# Varying a minibinder against a calcium-binding protein

Our target was a calcium-binding protein from Streptosporangiaceae.

Target sequence: MNLSISRRNGVRALATGALLVISAATAAAPAQAQAQMFTNVTAISGKLSVNAGDVGDNITINVDGNSLVVRNFNDTITAGSFTCTNVDVRTVRCDSAGITSILVNSKGGADTVANNTGLQSRVFLGPGVDVFTGGSARDFVNGDGSSDRILGRGGSDIIIGDAGASDLADGGTGTDFCNAETETSCEGDA

Starting binder: QHHPTSLERGLSRVLRRSARLQRKLERRYRREPSPAYLASIEGLAAARALVRRSLREGEGKSETLREAARVLFDVADALPDVAGDVWDALFGSD

This is the structural model for those sequences.
Amino acid sequence: MNLSISRRNGVRALATGALLVISAATAAAPAQAQAQMFTNVTAISGKLSVNAGDVGDNITINVDGNSLVVRNFNDTITAGSFTCTNVDVRTVRCDSAGITSILVNSKGGADTVANNTGLQSRVFLGPGVDVFTGGSARDFVNGDGSSDRILGRGGSDIIIGDAGASDLADGGTGTDFCNAETETSCEGDA
Amino acid sequence: QHHPTSLERGLSRVLRRSARLQRKLERRYRREPSPAYLASIEGLAAARALVRRSLREGEGKSETLREAARVLFDVADALPDVAGDVWDALFGSD
Repeated sequence: MNLSISRRNGVRALATGALLVISAATAAAPAQAQAQMFTNVTAISGKLSVNAGDVGDNITINVDGNSLVVRNFNDTITAGSFTCTNVDVRTVRCDSAGITSILVNSKGGADTVANNTGLQSRVFLGPGVDVFTGGSARDFVNGDGSSDRILGRGGSDIIIGDAGASDLADGGTGTDFCNAETETSCEGDA
Repeated sequence: QHHPTSLERGLSRVLRRSARLQRKLERRYRREPSPAYLASIEGLAAARALVRRSLREGEGKSETLREAARVLFDVADALPDVAGDVWDALFGSD
């Protein structure tokens, strides 16, 4: 019997349990999101945040002059802070001043997310068969459930495909740490 | 050693570099107490404890790195002026 092992730590879930408590304490902050039917974008406190809904999304993040341009080709996207403006129903433009990192929560659905900027990112793909393509900076990517394809490209990346899925992680250039069923160009192991 | 060595190095780096962050947060809290600093200090201490346990027991290293990163990013979100220290603790960029 390994209840004391499996259940007590479900995943070595010991770590998960403790972090959940900590997350609950900080989640009183705006971590909000419920299942939503559209993608919300904010650019505040040094962070561009892209929170998609549970439909399959096709999200790109690009630089255009002094702006960060976020598009979702498969769903409605909404400017969620005064620093951002809807260009159209698929495009939000945000002032890049002071923004040093990107957060993406693509949630459920089969999502495609591309960080085409030089900004470091943290990406949570959620359940569903997802694809992530990174930029030239450090990317932290969690594939969560299902089979995902995660391409870090440049920069030092941390790619966690998680258990139970046939994940593919390609670290690209730079020093990359990967934990996936199939790994390519993931350095730092030796 | 392959994956265990890589994940062990990553976890060890997080543990070492987050110690500096912990002390920085504690100093700032002493000067100007706030709920955000207190919550971040407590969260970071708990995450560091999980990392130490994972390294000691040799289990759950991938899950532990994921959870430690989530806690560290929560600190960066709550305290933007230390966000750079958070990213450095995770990636160790020199």

Every structure and binding effect here was computed, and none was measured experimentally.

## 1. Gly60 to Gln and Phe73 to Glu

We begin with binder Gly60 to Gln and Phe73 to Glu. The loop glycine grazed target Arg12, while Phe73, on helix 3, lay against target Arg122 and Phe140. This mutant was predicted to bind far worse. It had no reliable placement on the target, perhaps because a charge replaced an aromatic ring, although either substitution could be responsible. Neither was kept.

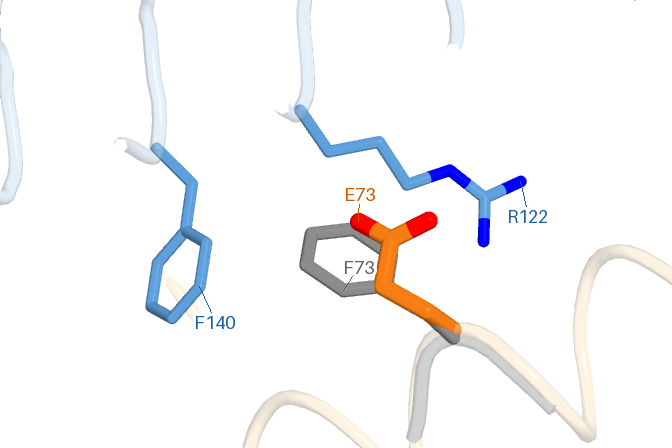
Phe73 to Glu overlaid on the parent pose, with the old side chain gray, the new one orange, and target Arg122 and Phe140 blue. Here and below, any dashes link polar atoms that lie close in one sampled model; the text follows the consensus of the predictions, so the two can differ.

## 2. Leu50 to Phe

Binder Leu50, on helix 2, had no consistent target contact. Changing it to Phe made predicted binding much weaker. The complex became uncertain, which the contacts did not explain; possibly the ring disturbed the binder's fold. Leucine stayed.

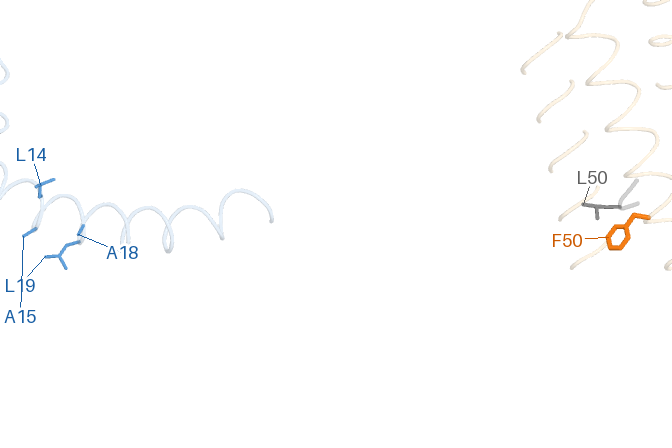
Leu50 to Phe, with target Leu14, Ala15, Ala18 and Leu19.

## 3. Gly43 to Phe and Arg53 to Phe

Also on helix 2, binder Gly43 and Arg53 lacked regular partners on the target. With Phe at both positions, modelled binding fell sharply. No dependable arrangement emerged, and the contacts offered no explanation. The starting design remained the parent sequence, our best so far.

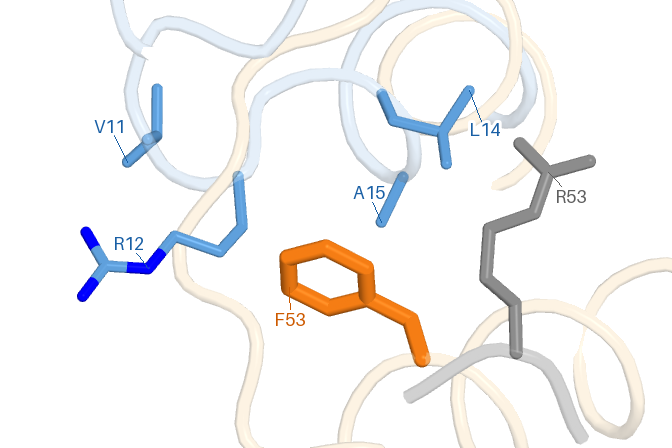
Arg53 to Phe overlaid on the parent pose, with target Val11, Arg12, Leu14 and Ala15.

## 4. Ser6 to Ala and Gly10 to Ile

Now to binder helix 1, with Ser6 to Ala and Gly10 to Ile. The serine rested on target Phe177, while the glycine made no lasting contact. The predicted effect was improved target engagement. The binder shifted, Ile10 settled against Phe177, and Ala6 only brushed target Phe177 and Gly188. Added hydrophobic contact and a steadier helix may both have helped, but we cannot divide the credit. Both substitutions entered the parent sequence.

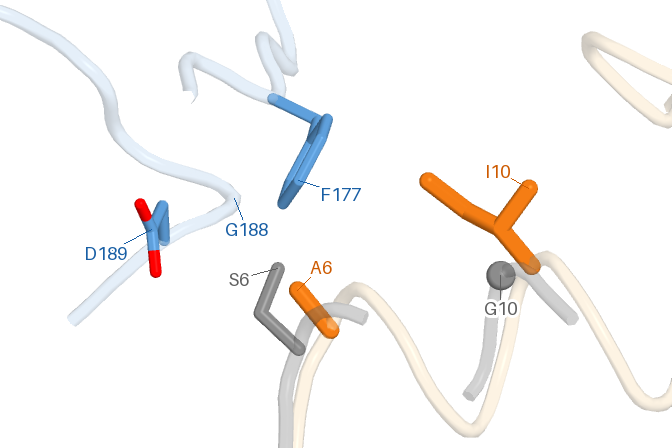
Ser6 to Ala and Gly10 to Ile, with target Phe177, Gly188 and Asp189.

## 5. Phe73 to Tyr and Leu90 to Val

Next came binder Phe73 to Tyr and Leu90 to Val. Phe73 met target Arg122 and Phe140, and Leu90, on helix 4, just reached target Ile158. For this mutant, computed binding was far worse. The binder's position was unresolved; the added hydroxyl might have fitted poorly, or valine might have unsettled the helix. Both were dropped.

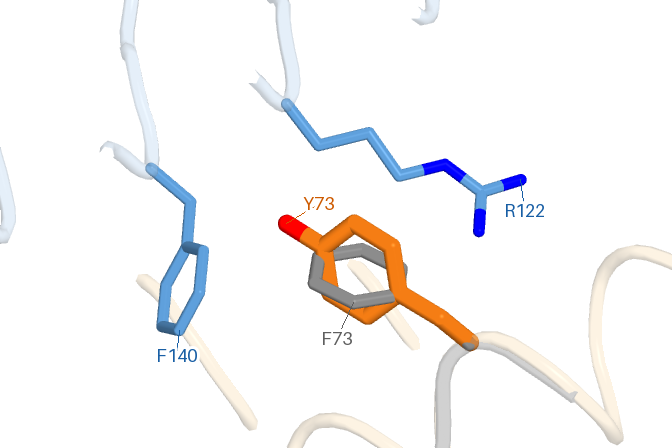
Phe73 to Tyr overlaid on the parent pose, with target Arg122 and Phe140.

## 6. Leu7 to Phe and Trp87 to Tyr

Binder Leu7 touched target Phe177, while Trp87, on helix 4, covered target Ser101, Gln120, Ser121 and Arg122. Together, Leu7 to Phe and Trp87 to Tyr made predicted binding weaker. Phe7 still met Phe177, but Tyr87 reached only Ser101 and Gln120. That suggests the broader tryptophan ring mattered, though neither substitution was tested alone. The parent sequence stood.

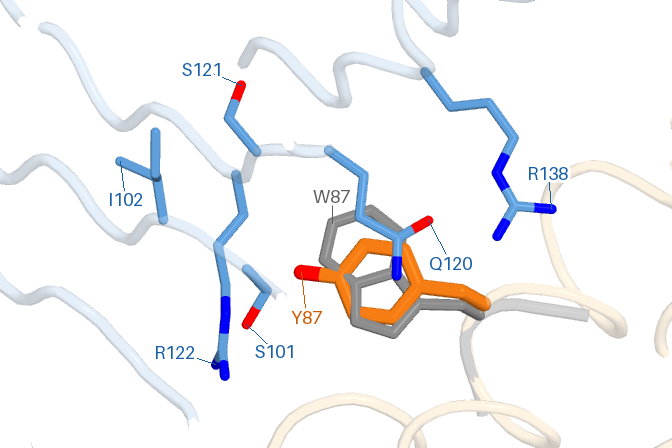
Trp87 to Tyr, with target Ser101, Gln120, Ser121 and Arg122.

## 7. Asp77 to Ala

Consider binder Asp77, on helix 3, which formed salt bridges with target Lys47 and Arg122. With Ala in its place, predicted binding fell steeply. No trustworthy complex remained. Because this substitution came alone, we can reasonably infer that pairing with those positive strand residues helped anchor the binder. Aspartate was retained.

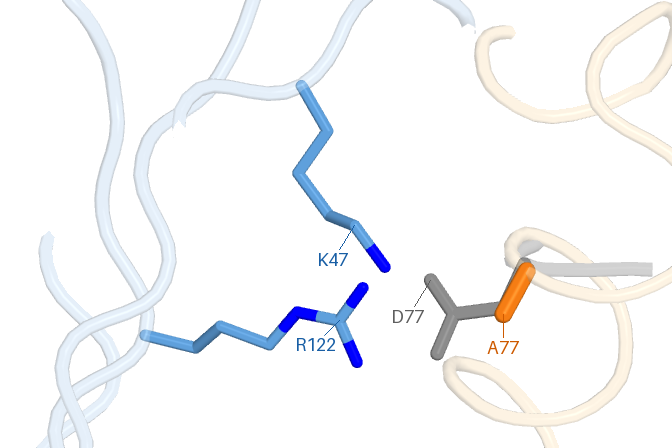
Asp77 to Ala overlaid on the parent pose, with target Lys47 and Arg122.

## 8. Phe91 to Val

Binder Phe91, on helix 4, nestled among target Arg138, Asp139, Phe140, Ser156, Asp157 and Ile158. The modelled effect of Phe91 to Val was reduced engagement. Valine kept all those neighbours except Asp139. Elsewhere, binder Trp87 traded target Ser101 for Arg138, binder Leu65 left target Phe177, and binder Asp94 gained a hydrogen bond to the target's Ser156 backbone. Those gains apparently could not make up for the missing ring, and Phe91 stayed.

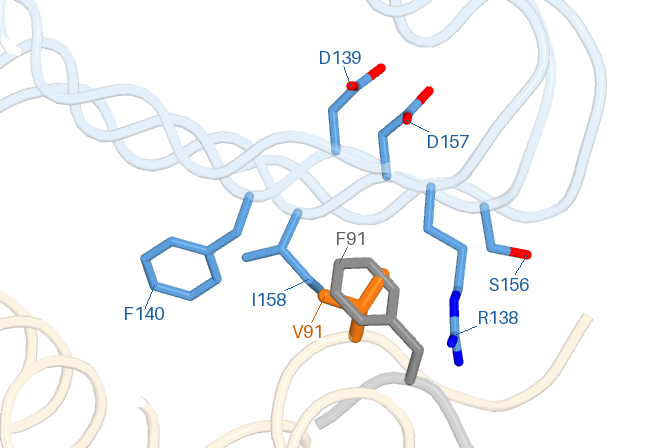
Phe91 to Val, with target Arg138 through Phe140 and Ser156 through Ile158.

## 9. Phe91 to His

What about a different ring in that same target patch? The binder's Phe91 to His mutant was predicted to bind worse. Histidine hydrogen-bonded to the backbone of target Asp139 but lost target Ser156. Taken with valine, this suggests the site preferred a side chain both large and nonpolar. Histidine was not kept.

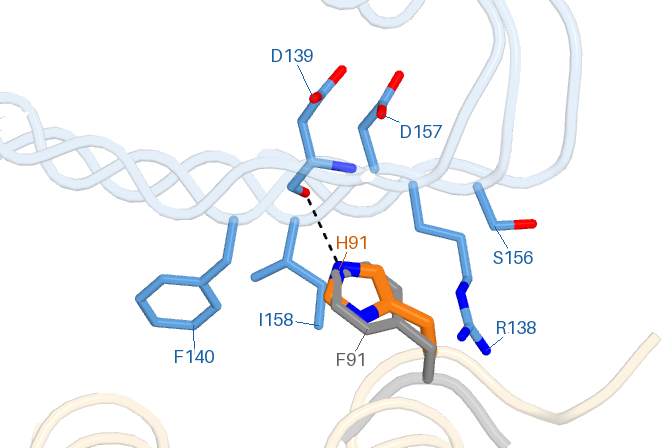
Phe91 to His, with target Arg138 through Phe140 and Ser156 through Ile158.

## 10. Ser62 to Ile

Binder Ser62, on helix 3, made a hydrogen bond to target Asn179. Ser62 to Ile made predicted binding stronger. Isoleucine lay against target Phe177 and Asn179, while binder Leu65 lost contact with Phe177. Covering that strand surface with a nonpolar side chain was probably worth more than the hydrogen bond. Ile62 joined the parent sequence.

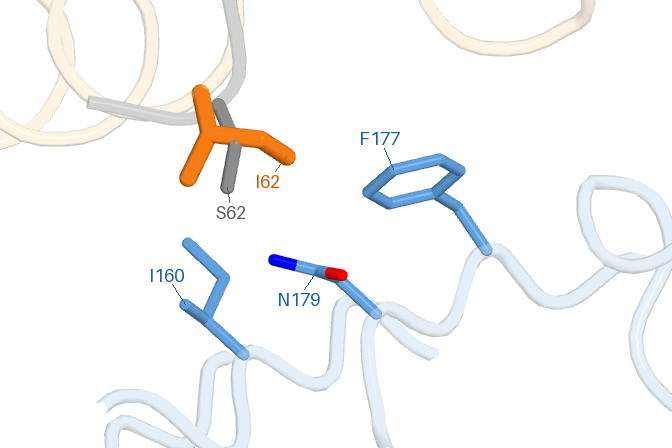
Ser62 to Ile, with target Ile160, Phe177 and Asn179.

## 11. Ile10 to Tyr

We return to binder Ile10, which leaned on target Phe177. With Tyr there, computed binding fell. Yet tyrosine reached target Ile158 as well as Phe177, binder Ile62 gained target Ile160, and binder Leu65 regained Phe177. The contacts therefore did not explain the decline, though partly burying a hydroxyl may have carried a cost. Isoleucine remained.

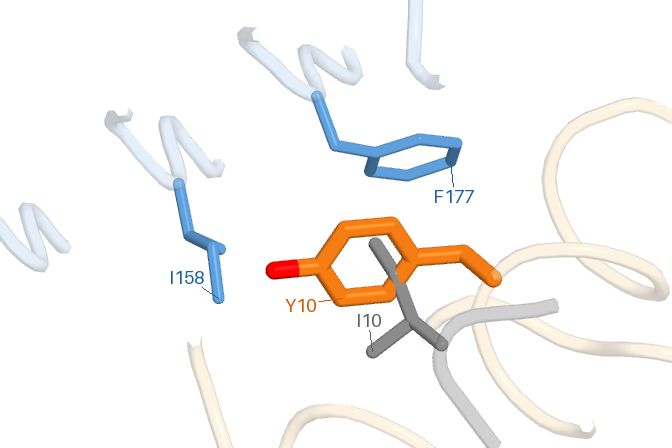
Ile10 to Tyr, with target Ile158 and Phe177.

## 12. Leu7 to Val

Leu7 to Val shortened another binder side chain touching target Phe177. Predicted engagement was comparable to that of the parent sequence. Valine still reached Phe177, and binder Leu65 picked it up too, so the surrounding residues seemed able to accommodate the change. The substitution was not carried forward.

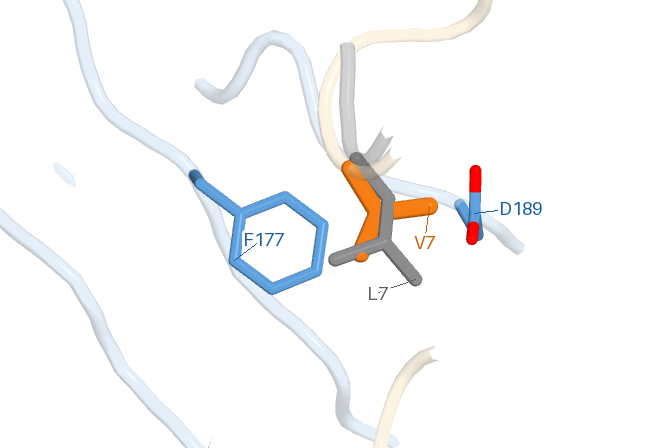
Leu7 to Val, with target Phe177 and Asp189.

## 13. Ile62 to Val

Binder Ile62 spanned target Phe177 and Asn179. The Ile62 to Val mutant was predicted to bind about as well. Valine held only Asn179, but binder Leu65 returned to Phe177, which may have compensated. The parent sequence kept isoleucine.

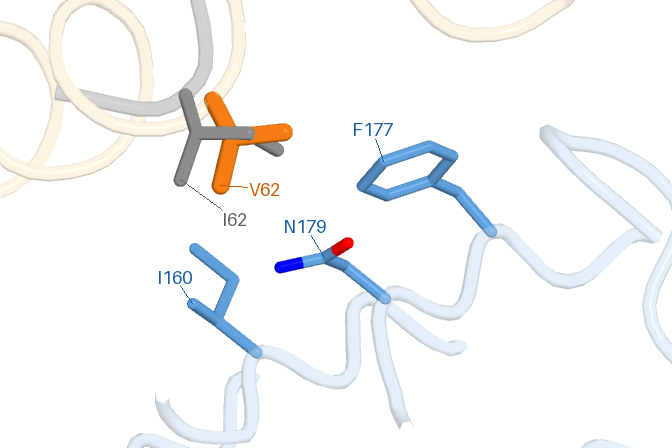
Ile62 to Val, with target Ile160, Phe177 and Asn179.

## 14. Ile10 to Met and Leu90 to Ser

Binder Ile10 sat against target Phe177, and binder Leu90 skimmed target Ile158. With Ile10 to Met and Leu90 to Ser in place, modelled binding dropped sharply. The binder could not be placed with confidence. Serine may have weakened its hydrophobic interior, but we cannot exclude a cost from the flexible methionine. Neither was adopted.

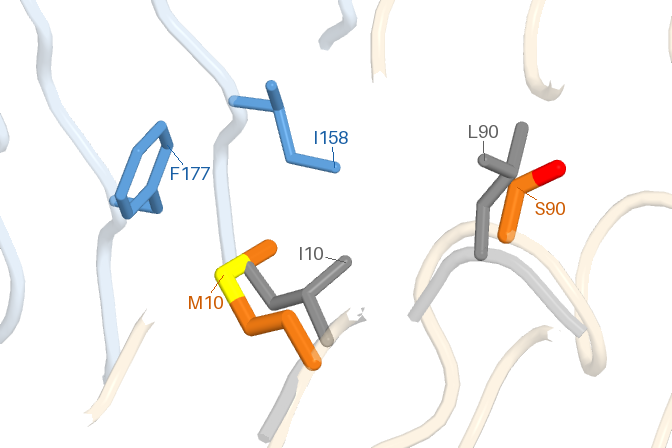
Ile10 to Met and Leu90 to Ser, with target Ile158 and Phe177.

## 15. Phe73 to Val and Leu90 to Arg

Here binder Phe73 to Val replaced the ring against target Arg122 and Phe140, and Leu90 to Arg altered the light contact with target Ile158. The predicted effect was greatly reduced engagement. No convincing complex emerged, plausibly through lost aromatic contact, a charge in nonpolar surroundings, or both. The parent sequence was unchanged.

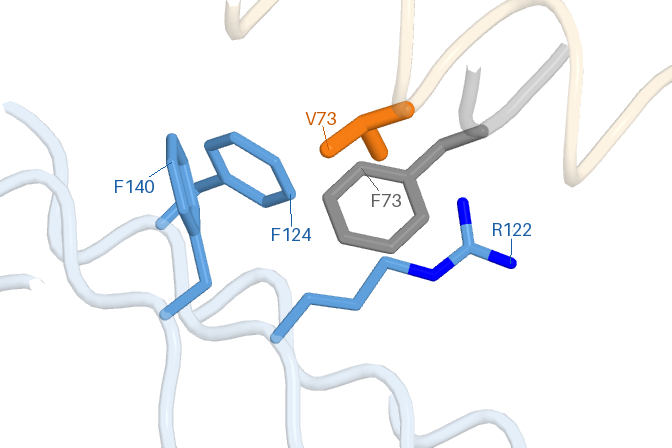
Phe73 to Val overlaid on the parent pose, with target Arg122, Phe124 and Phe140.

## 16. Trp87 to Gln and Phe91 to Glu

Binder Trp87 to Gln and Phe91 to Glu replaced the helix 4 rings that covered the target around Gln120 and Phe140, respectively. This mutant was predicted to bind far worse. Its placement was unreliable, probably because flexible polar side chains could not stand in for broad aromatic surfaces. Both substitutions were set aside.

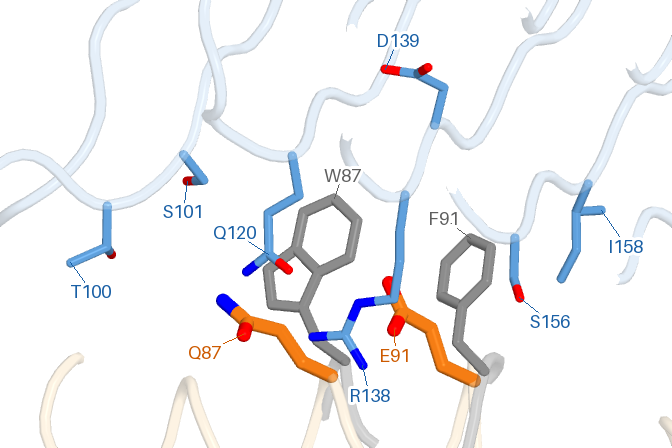
Trp87 to Gln and Phe91 to Glu overlaid on the parent pose, with target Ser101, Gln120, Arg138 and Ile158.

## What the predictions favored

The best design carried Ser6 to Ala, Gly10 to Ile and Ser62 to Ile. It was predicted to bind far better than the start, with a confidently modelled interface.

Final binder: QHHPTALERILSRVLRRSARLQRKLERRYRREPSPAYLASIEGLAAARALVRRSLREGEGKIETLREAARVLFDVADALPDVAGDVWDALFGSD

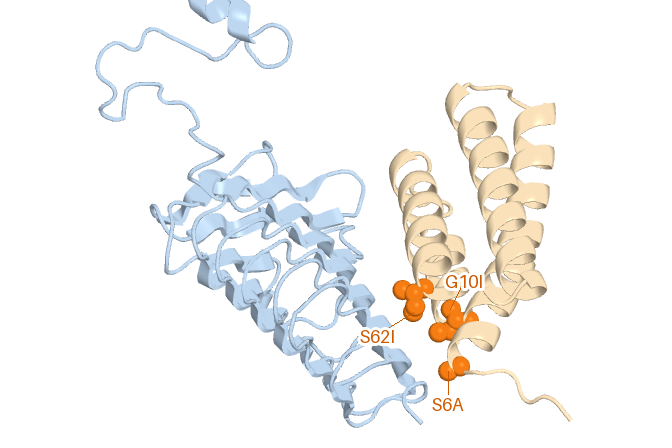
The final complex, with the target pale blue, the binder pale orange and the substituted side chains as orange spheres.

So what did this target want? The predictions favored aliphatic side chains at binder positions 7, 10 and 62, around target Phe177, with valine tolerated at 7 or 62. They favored keeping the binder's aromatics: Phe73 against target Arg122 and Phe140, Trp87 around target Gln120, and Phe91 among target Arg138, Phe140 and Ile158. Only Phe91 among these was tested alone.

They also favored an acid at binder position 77, facing target Lys47 and Arg122. Untested contacts completed the interface: binder Arg66 and Asp88 formed salt bridges with target Asp162 and Arg138, while binder Leu65 and Ala69 rested on target Ile160 and Phe140, respectively.

As for what to avoid in the binder, the predictions argued against removing the charge at 77, making 91 smaller or polar, and placing tyrosine at 10. They also disfavored the phenylalanines tried on helix 2 and, on evidence from paired substitutions only, replacing Leu90.